# Fitting a nanobody to a Streptomyces GntR-type domain

How does a binder hold a surface that mixes greasy side chains, bare backbone and charge? It must cover the nonpolar patches without stranding polar groups away from water. That is the problem posed by this site on an HTH GntR-type domain-containing protein from Streptomyces. All structures and binding changes here are computed, and none is measured in the lab.

Target: MIEIDRDSITPMYVQLASALRERIRRGEIPVGRRIPSHYELEQETGGAVSRRTIKSAIEVLATEGIVQGVQGKGVFVIALPEHPPADPSEGDESAD

Starting nanobody: EVQLVESGGGLVQAGGSLRLSCVASGITIKNDIMAWYRQPPGNERDWVATITTKFKHYADSVKGRFTVSRDNAKNTLYLQMNSLEPEDTATYYCWDLTNDIWGQGTLVTVSS

Backbone model:
Amino acid sequence: MIEIDRDSITPMYVQLASALRERIRRGEIPVGRRIPSHYELEQETGGAVSRRTIKSAIEVLATEGIVQGVQGKGVFVIALPEHPPADPSEGDESAD
Amino acid sequence: EVQLVESGGGLVQAGGSLRLSCVASGITIKNDIMAWYRQPPGNERDWVATITTKFKHYADSVKGRFTVSRDNAKNTLYLQMNSLEPEDTATYYCWDLTNDIWGQGTLVTVSS
């Protein structure tokens, strides 16, 4: 049950991203679990959002480092919100 | 056969350090989403850390004390654990989320 306010100054994809981020923060979708599919998100919003809006919401979360897509398996939670800012230089280090 | 094998667990005093290793065989982990989880005695598995090609992430309870890393040449995931506390006592598991493969776990006991 995700309520989207079409009359808000806040874009719908931001509203959806915020709803998903909060579910993750609360532990409703634990780290390592898949987030709802596009179809499931359409149902949870009562059809209020397009597939483009869903894609944009997921991109917000992915840019924040909270989720990541796994080819053929879906989009997975990889961290809790409000983790320390990720510096790309702090990524995986290769032991040349 | 595909395996993840953890090692490096043991008994350590509070304030001490340990480094856990997770050696992968049968798969190459360099591009995978890899994670460490821990299961305290009598409790559920809790997320500890995640490493991807771009990010490292940590649970709040270990932030600043634990460091996840990966040696691609050795196909090995590491967890450096510093400033250990009794609450860190658990069996530690590595997980390849990309391939959905778990290791057998290695026990860490932190005494006060």

Numbering runs sequentially along each chain rather than by an antibody scheme. The site combines target strand residues Q68, V70, K73 and F76 with loops that include V31, G32, R33, G65 and I78 to L80. At the start, the binder's Y37 and T50 hydrogen-bond to the backbone of target V31 and I78, respectively, and its W47 rests on target V31, A79 and L80.

Every edit is in the binder. Each variant is built from the incumbent, the best design so far, and replaces it only if predicted to bind better.

## I51K/F55H

Q: In the binder's CDR2, I51 makes no steady contact and F55 lies against target G65. Describe the change in predicted affinity resulting from I51K/F55H.

A: Predicted affinity falls sharply, and no reliable binding arrangement emerges. Position 51 usually faces a nanobody's core, so lysine may bury a charge, though F55H could also be responsible.

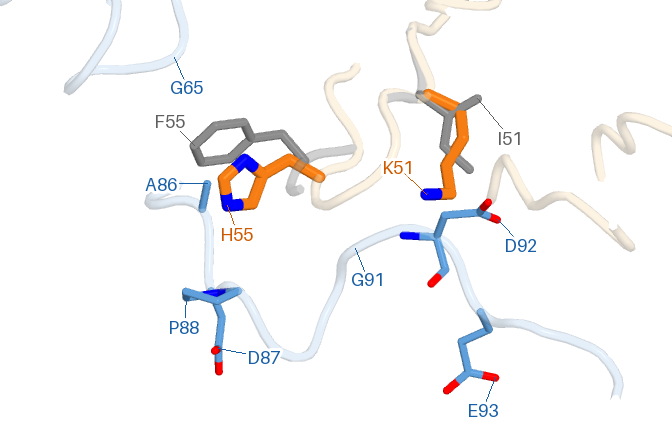
I51K/F55H on the earlier design's pose, with old side chains gray, new ones orange and target residues, including G65, D87 and D92, blue. Only one of the repeated predictions is pictured each time, with dashes for its possible hydrogen bonds; the text counts only contacts that most of the models share.

## L97T/T98V

Q: In CDR3, L97 touches target G32 and F76, while T98 makes a backbone hydrogen bond to target K73. Tag the predicted binding of L97T/T98V: better, worse or tie.

A: Better, and this becomes the incumbent. T97 keeps only target G32, and V98 packs against target K73. The binder shifts: F55 leaves target G65, while I33, T52 and W95 gain target F76, Q68 and R33, respectively. The smaller residue at 97 may allow this reseating, but the edits are not separated.

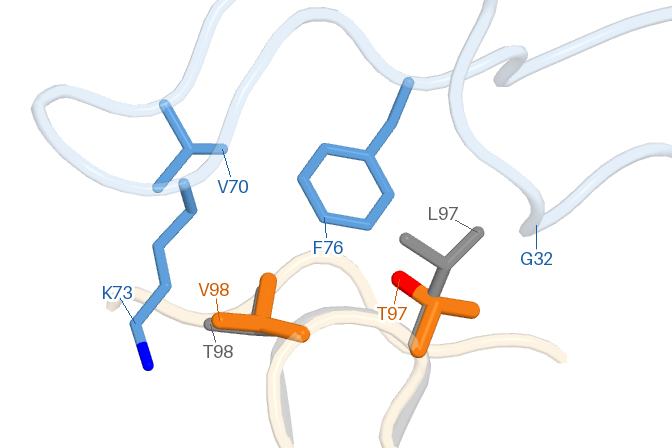
L97T/T98V near target G32, V70, K73 and F76, with the old binder laid onto the new pose.

## I33R/T52R

Q: The binder's I33, in CDR1, covers target Q68, V70, F76 and I78. Its T52 meets target Q68 and I78. Would I33R/T52R help or hurt the modelled interaction?

A: Hurt, badly: the model finds no convincing complex. Long, charged arginines probably suit this largely nonpolar patch poorly.

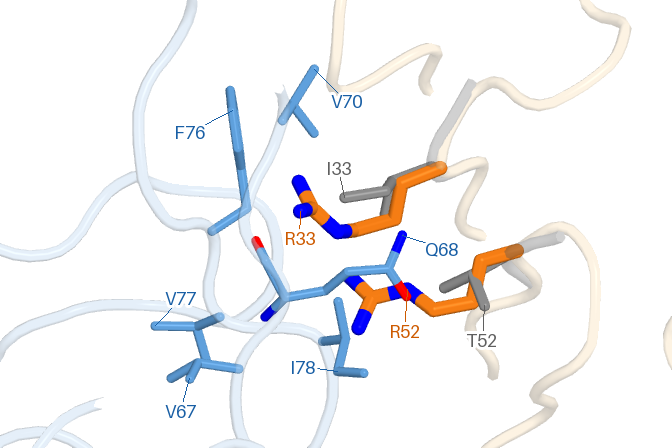
I33R/T52R on the earlier pose, beside target Q68, V70, F76 and I78.

## I33F/T52W

Q: The binder's I33 and T52 share target Q68 and I78, and I33 also reaches target V70 and F76. How does predicted affinity change with the aromatic pair I33F/T52W?

A: Predicted affinity drops steeply, with no dependable placement. Hydrophobicity is apparently not enough, and the rings may be too bulky here.

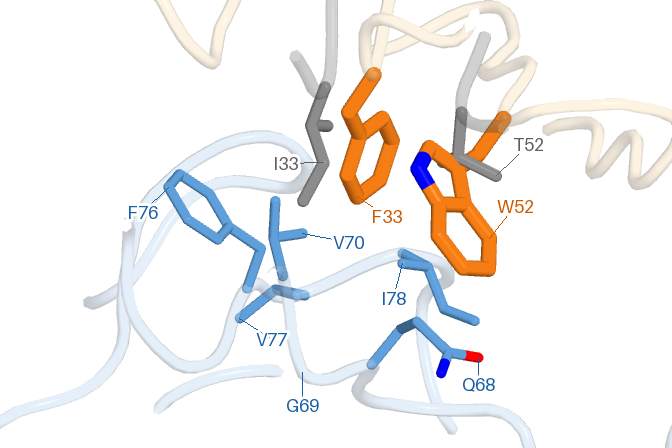
I33F/T52W with target Q68, V70, F76 and I78.

## W95E/V98D

Q: In CDR3, W95 lies on target G32 and R33, and V98 on target K73. Is the acidic W95E/V98D variant predicted to be better, worse or a tie?

A: Far worse, with no credible predicted complex. Although the target's arginine and lysine are positive, their nonpolar stems also offer packing, which short acids probably forfeit.

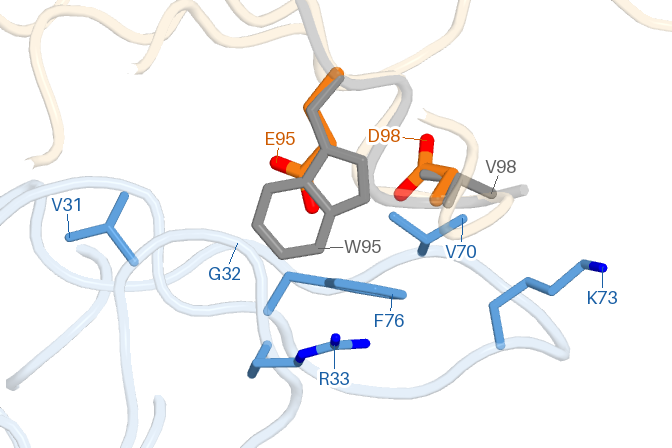
W95E/V98D on the earlier pose, near target G32, R33 and K73.

## I33V/D100S

Q: The binder's I33 sits on the patch around target F76, and its CDR3 residue D100 forms a salt bridge with target R33. Would I33V/D100S help or hurt predicted binding?

A: Hurt, greatly, and the binder's placement becomes uncertain. Valine shortens the nonpolar reach and serine removes the charge. Either loss could matter.

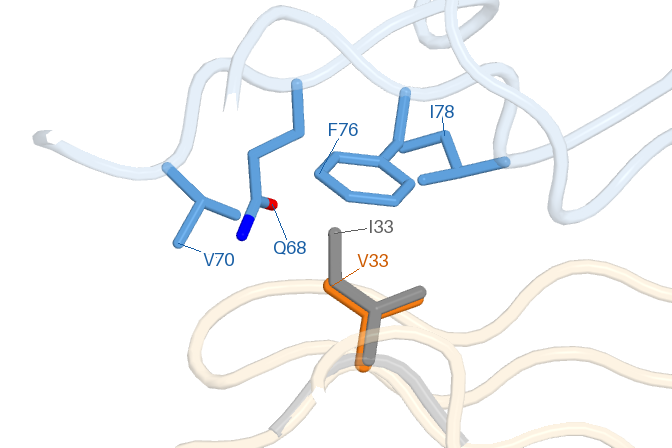
I33V on the earlier pose, with target Q68, V70, F76 and I78.

## H57L/T97L

Q: H57, in CDR2, touches target G65, I78 and A79, and the binder's T97 touches target G32. What happens to predicted affinity with H57L/T97L?

A: Predicted affinity falls. L57 keeps target I78 and A79 but loses G65, and L97 trades target G32 for F76. The binder's F55 regains target G65, and V98 makes a backbone hydrogen bond to target K73. However, I33, T52 and W95 lose the contacts they gained with L97T/T98V, suggesting that leucine at 97 undoes that fit.

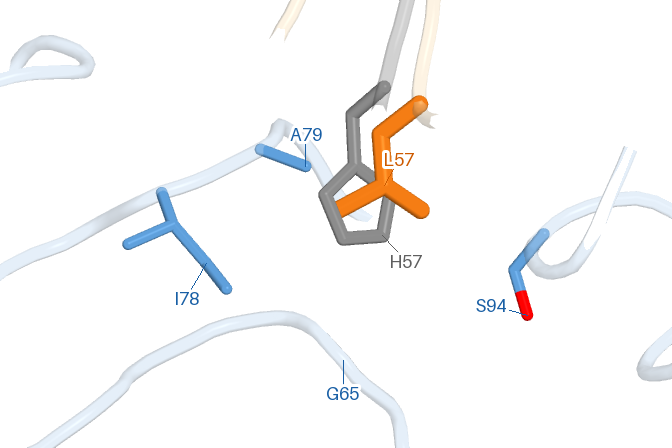
H57L beside target G65, I78 and A79.

## W95V

Q: The binder's W95 spreads its rings over target G32 and R33. Tag the predicted binding of W95V as better, worse or tie.

A: Worse, by a wide margin. V95 makes no steady contact, and the binder shifts. Its F55 and V98 pick up target G65 and F76, respectively, but I33 leaves target F76 and D100 loses its salt bridge. This lone edit suggests that tryptophan's reach helps seat the whole interface.

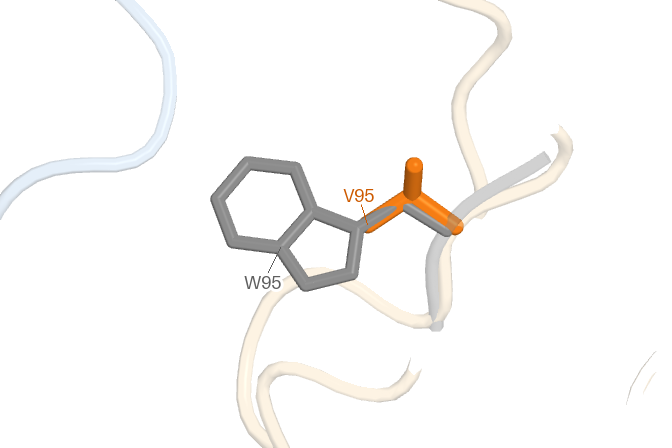
W95V with the old binder laid onto the new pose and no target residue close enough to draw.

## T52I/V98A

Q: The binder's T52 contacts target Q68 and I78, and its V98 contacts target K73. Is T52I/V98A expected to help or hurt the interaction?

A: Hurt, severely, leaving no trustworthy model of the complex. Isoleucine removes a hydroxyl beside the target's polar Q68, and alanine offers less packing surface. Their shares cannot be separated.

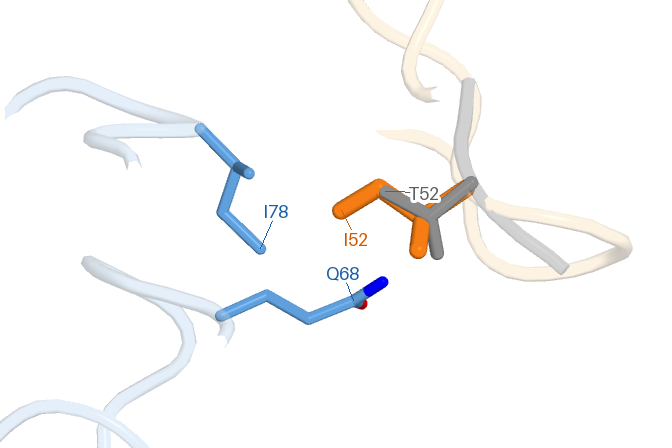
T52I on the earlier pose, next to target Q68 and I78.

## T97L/V98N

Q: The binder's T97 and V98 rest on target G32 and K73, respectively. Describe the effect of T97L/V98N on predicted affinity.

A: Predicted affinity falls a long way. L97 moves onto target F76, and N98 makes a backbone hydrogen bond to target K73. As the binder shifts, I33, T52 and H57 lose target F76, Q68 and I78, respectively. Leucine again seems to compete with the binder's I33 for the same ring.

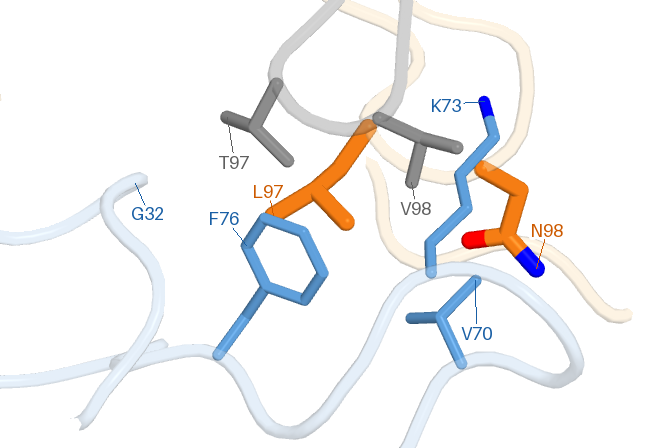
T97L/V98N with target G32, V70, K73 and F76.

## F55W/T97S

Q: The binder's F55 only grazes target Q68, and its T97 lies on target G32. Does F55W/T97S rate as better, worse or a tie in predicted binding?

A: Much worse, with no well-defined docking predicted. Tryptophan may crowd the edge of the site, or serine may lack a useful methyl group.

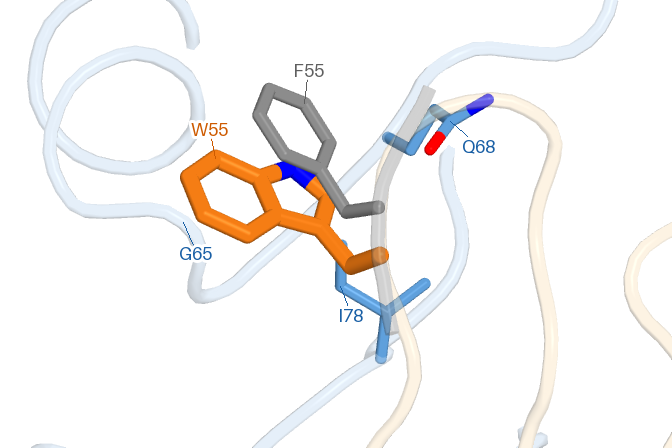
F55W near target G65, Q68 and I78.

## W95D

Q: The binder's W95 packs against target G32 and the positively charged R33. Would W95D help or hurt the computed interaction?

A: Hurt, heavily, and the model cannot place the binder reliably. Together with W95V, this suggests that a broad packing surface matters more here than an opposite charge.

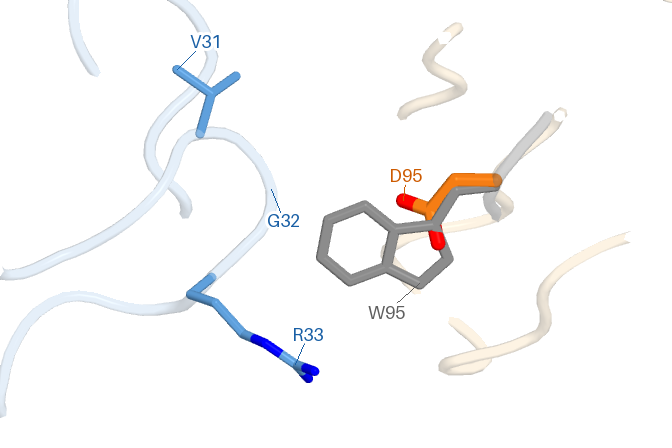
W95D on the earlier pose, with target V31, G32 and R33.

## K54E/F55L

Q: In CDR2, K54 has no steady contact and F55 just brushes target Q68. How does K54E/F55L change predicted affinity?

A: Predicted affinity rises, and this becomes the incumbent. E54 also has no steady contact, and L55 only skims target I78. These contacts do not explain the gain, and neither edit can be credited alone.

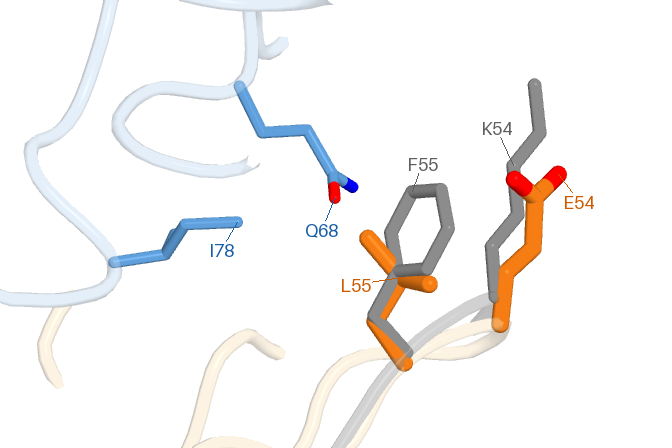
K54E/F55L beside target Q68 and I78.

## T50I/D100A

Q: T50, in CDR2, packs against target I78 and hydrogen-bonds to its backbone. The binder's D100 pairs with target R33. Tag T50I/D100A's predicted binding: better, worse or tie.

A: Far worse, with no convincing complex predicted. Isoleucine cannot supply the side-chain hydrogen bond, nor alanine the salt bridge, so the variant probably loses polar anchoring.

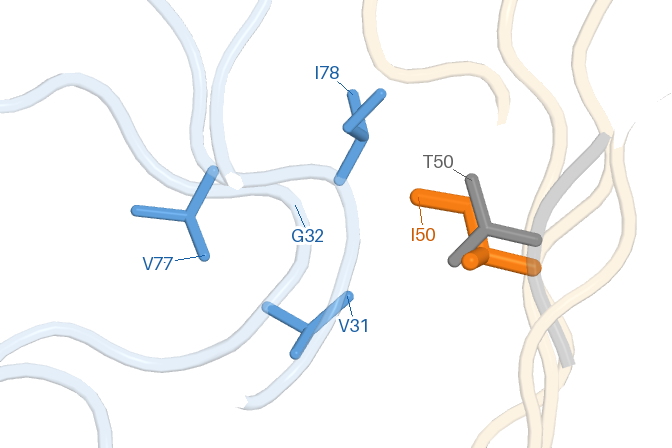
T50I with target V31, G32, V77 and I78.

## T97V

Q: The binder's T97 contacts target G32. T97V swaps its hydroxyl for a methyl while keeping nearly the same shape. Would that help or hurt predicted binding?

A: Hurt. V97 keeps target G32 and adds F76, yet predicted binding weakens. Threonine's polarity may suit this spot beside exposed backbone, although no hydrogen bond appears to support that idea.

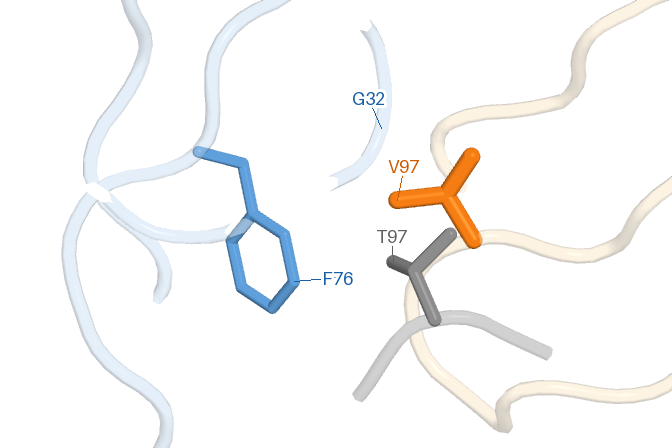
T97V next to target G32 and F76.

## T97L/V98T

Q: With the binder's T97 on target G32 and V98 on target K73, T97L/V98T restores the starting CDR3. Describe the change in predicted affinity.

A: Predicted affinity plunges, and no reliable arrangement is found. The T97/V98 pair thus appears to remain important alongside the edited CDR2.

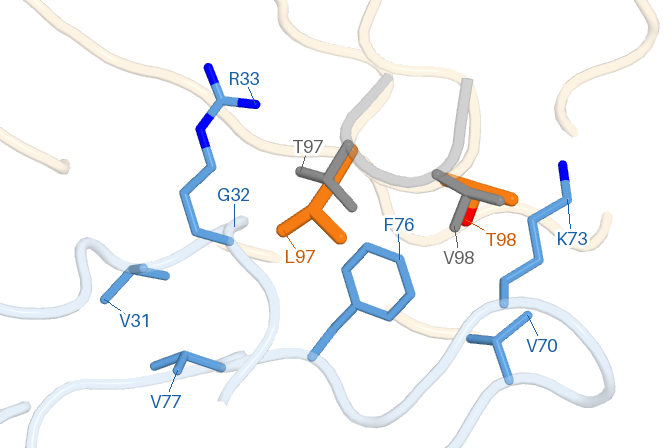
T97L/V98T on the earlier pose, near target G32, K73 and F76.

## W95Q/V98Q

Q: The binder's W95 covers target G32 and R33, and its V98 meets target K73. Is W95Q/V98Q predicted to be better, worse or a tie?

A: Much worse, and the predicted docking is uncertain. Neutral glutamines fail as the acids did, which points to lost packing rather than charge alone.

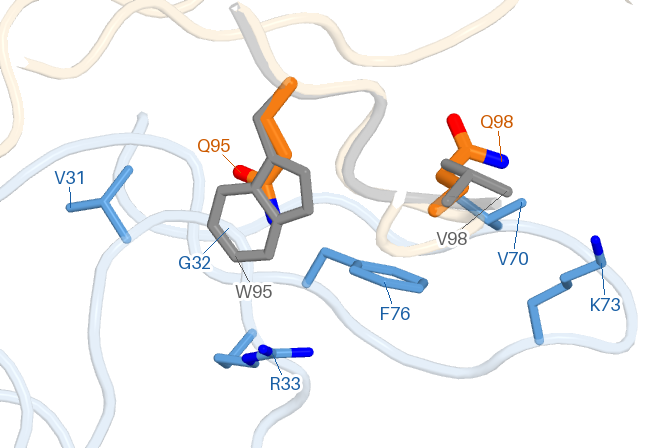
W95Q/V98Q on the earlier pose, with target G32, R33 and K73.

## H57K

Q: The binder's H57 touches target G65, I78 and A79 and hydrogen-bonds to the backbone of target G65. Would H57K help or hurt the modelled interaction?

A: Help, and this becomes the incumbent. K57 packs against target G65 and A79, without the hydrogen bond or the target I78 contact. Its flexible stem may fit more easily than a ring, but the contacts alone do not explain the gain.

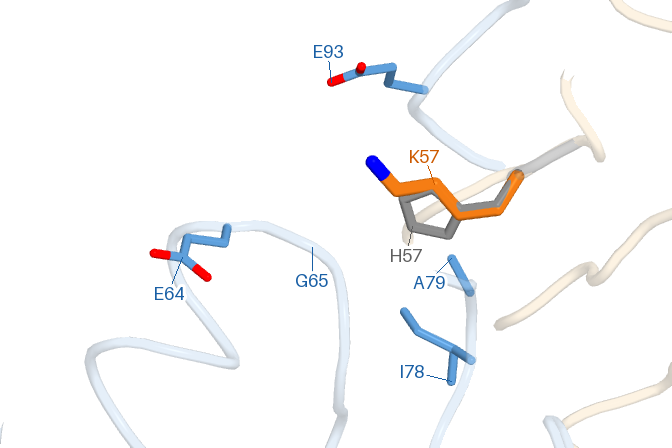
H57K near target E64, G65, I78 and A79, with the old binder laid onto the new pose.

## The resulting design

The best design carries K54E/F55L/H57K/L97T/T98V. It is predicted to bind far better than the start, and its interface is modelled with confidence.

Final nanobody: EVQLVESGGGLVQAGGSLRLSCVASGITIKNDIMAWYRQPPGNERDWVATITTELKKYADSVKGRFTVSRDNAKNTLYLQMNSLEPEDTATYYCWDTVNDIWGQGTLVTVSS

In this model, the binder's T52 and E54 both hydrogen-bond to target Q68. Its framework K63 forms a salt bridge with target E82, although its D60 puts a like charge nearby.

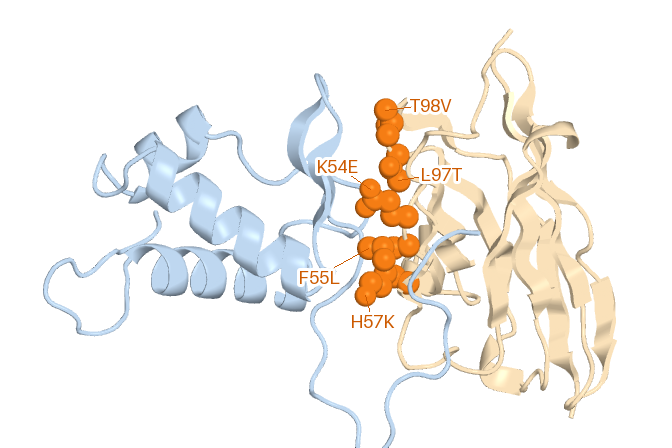
The final complex, with the target pale blue, the binder pale orange and side chains that differ from the start as orange spheres.

## What this target wants

The predictions favor a medium-sized aliphatic residue, I33, over target V70, F76 and I78, and a broad aromatic, W95, over target G32 and R33. Around these they favor small hydroxyl-bearing T50 and T52 at the target's I78 backbone and Q68, and acidic D100 opposite target R33. Single edits support W95, T97 and K57 directly, while the evidence for I33, T50, T52, V98 and D100 comes from paired edits.

In the binder's CDR3, compact T97 and nonpolar V98 are preferred against target G32 and K73. In CDR2, the predictions favor K57 along target G65 and A79, with E54 and L55 as a pair. Framework Y37 and W47 hold the region around target V31 in both the starting and final models, but are never varied.

The predictions disfavor bulky or charged pairs at binder positions 33 and 52, smaller residues at 95, leucine or valine at 97, and variants that remove the polar anchors. Neither an extra contact nor a nearby opposite charge guarantees better predicted binding.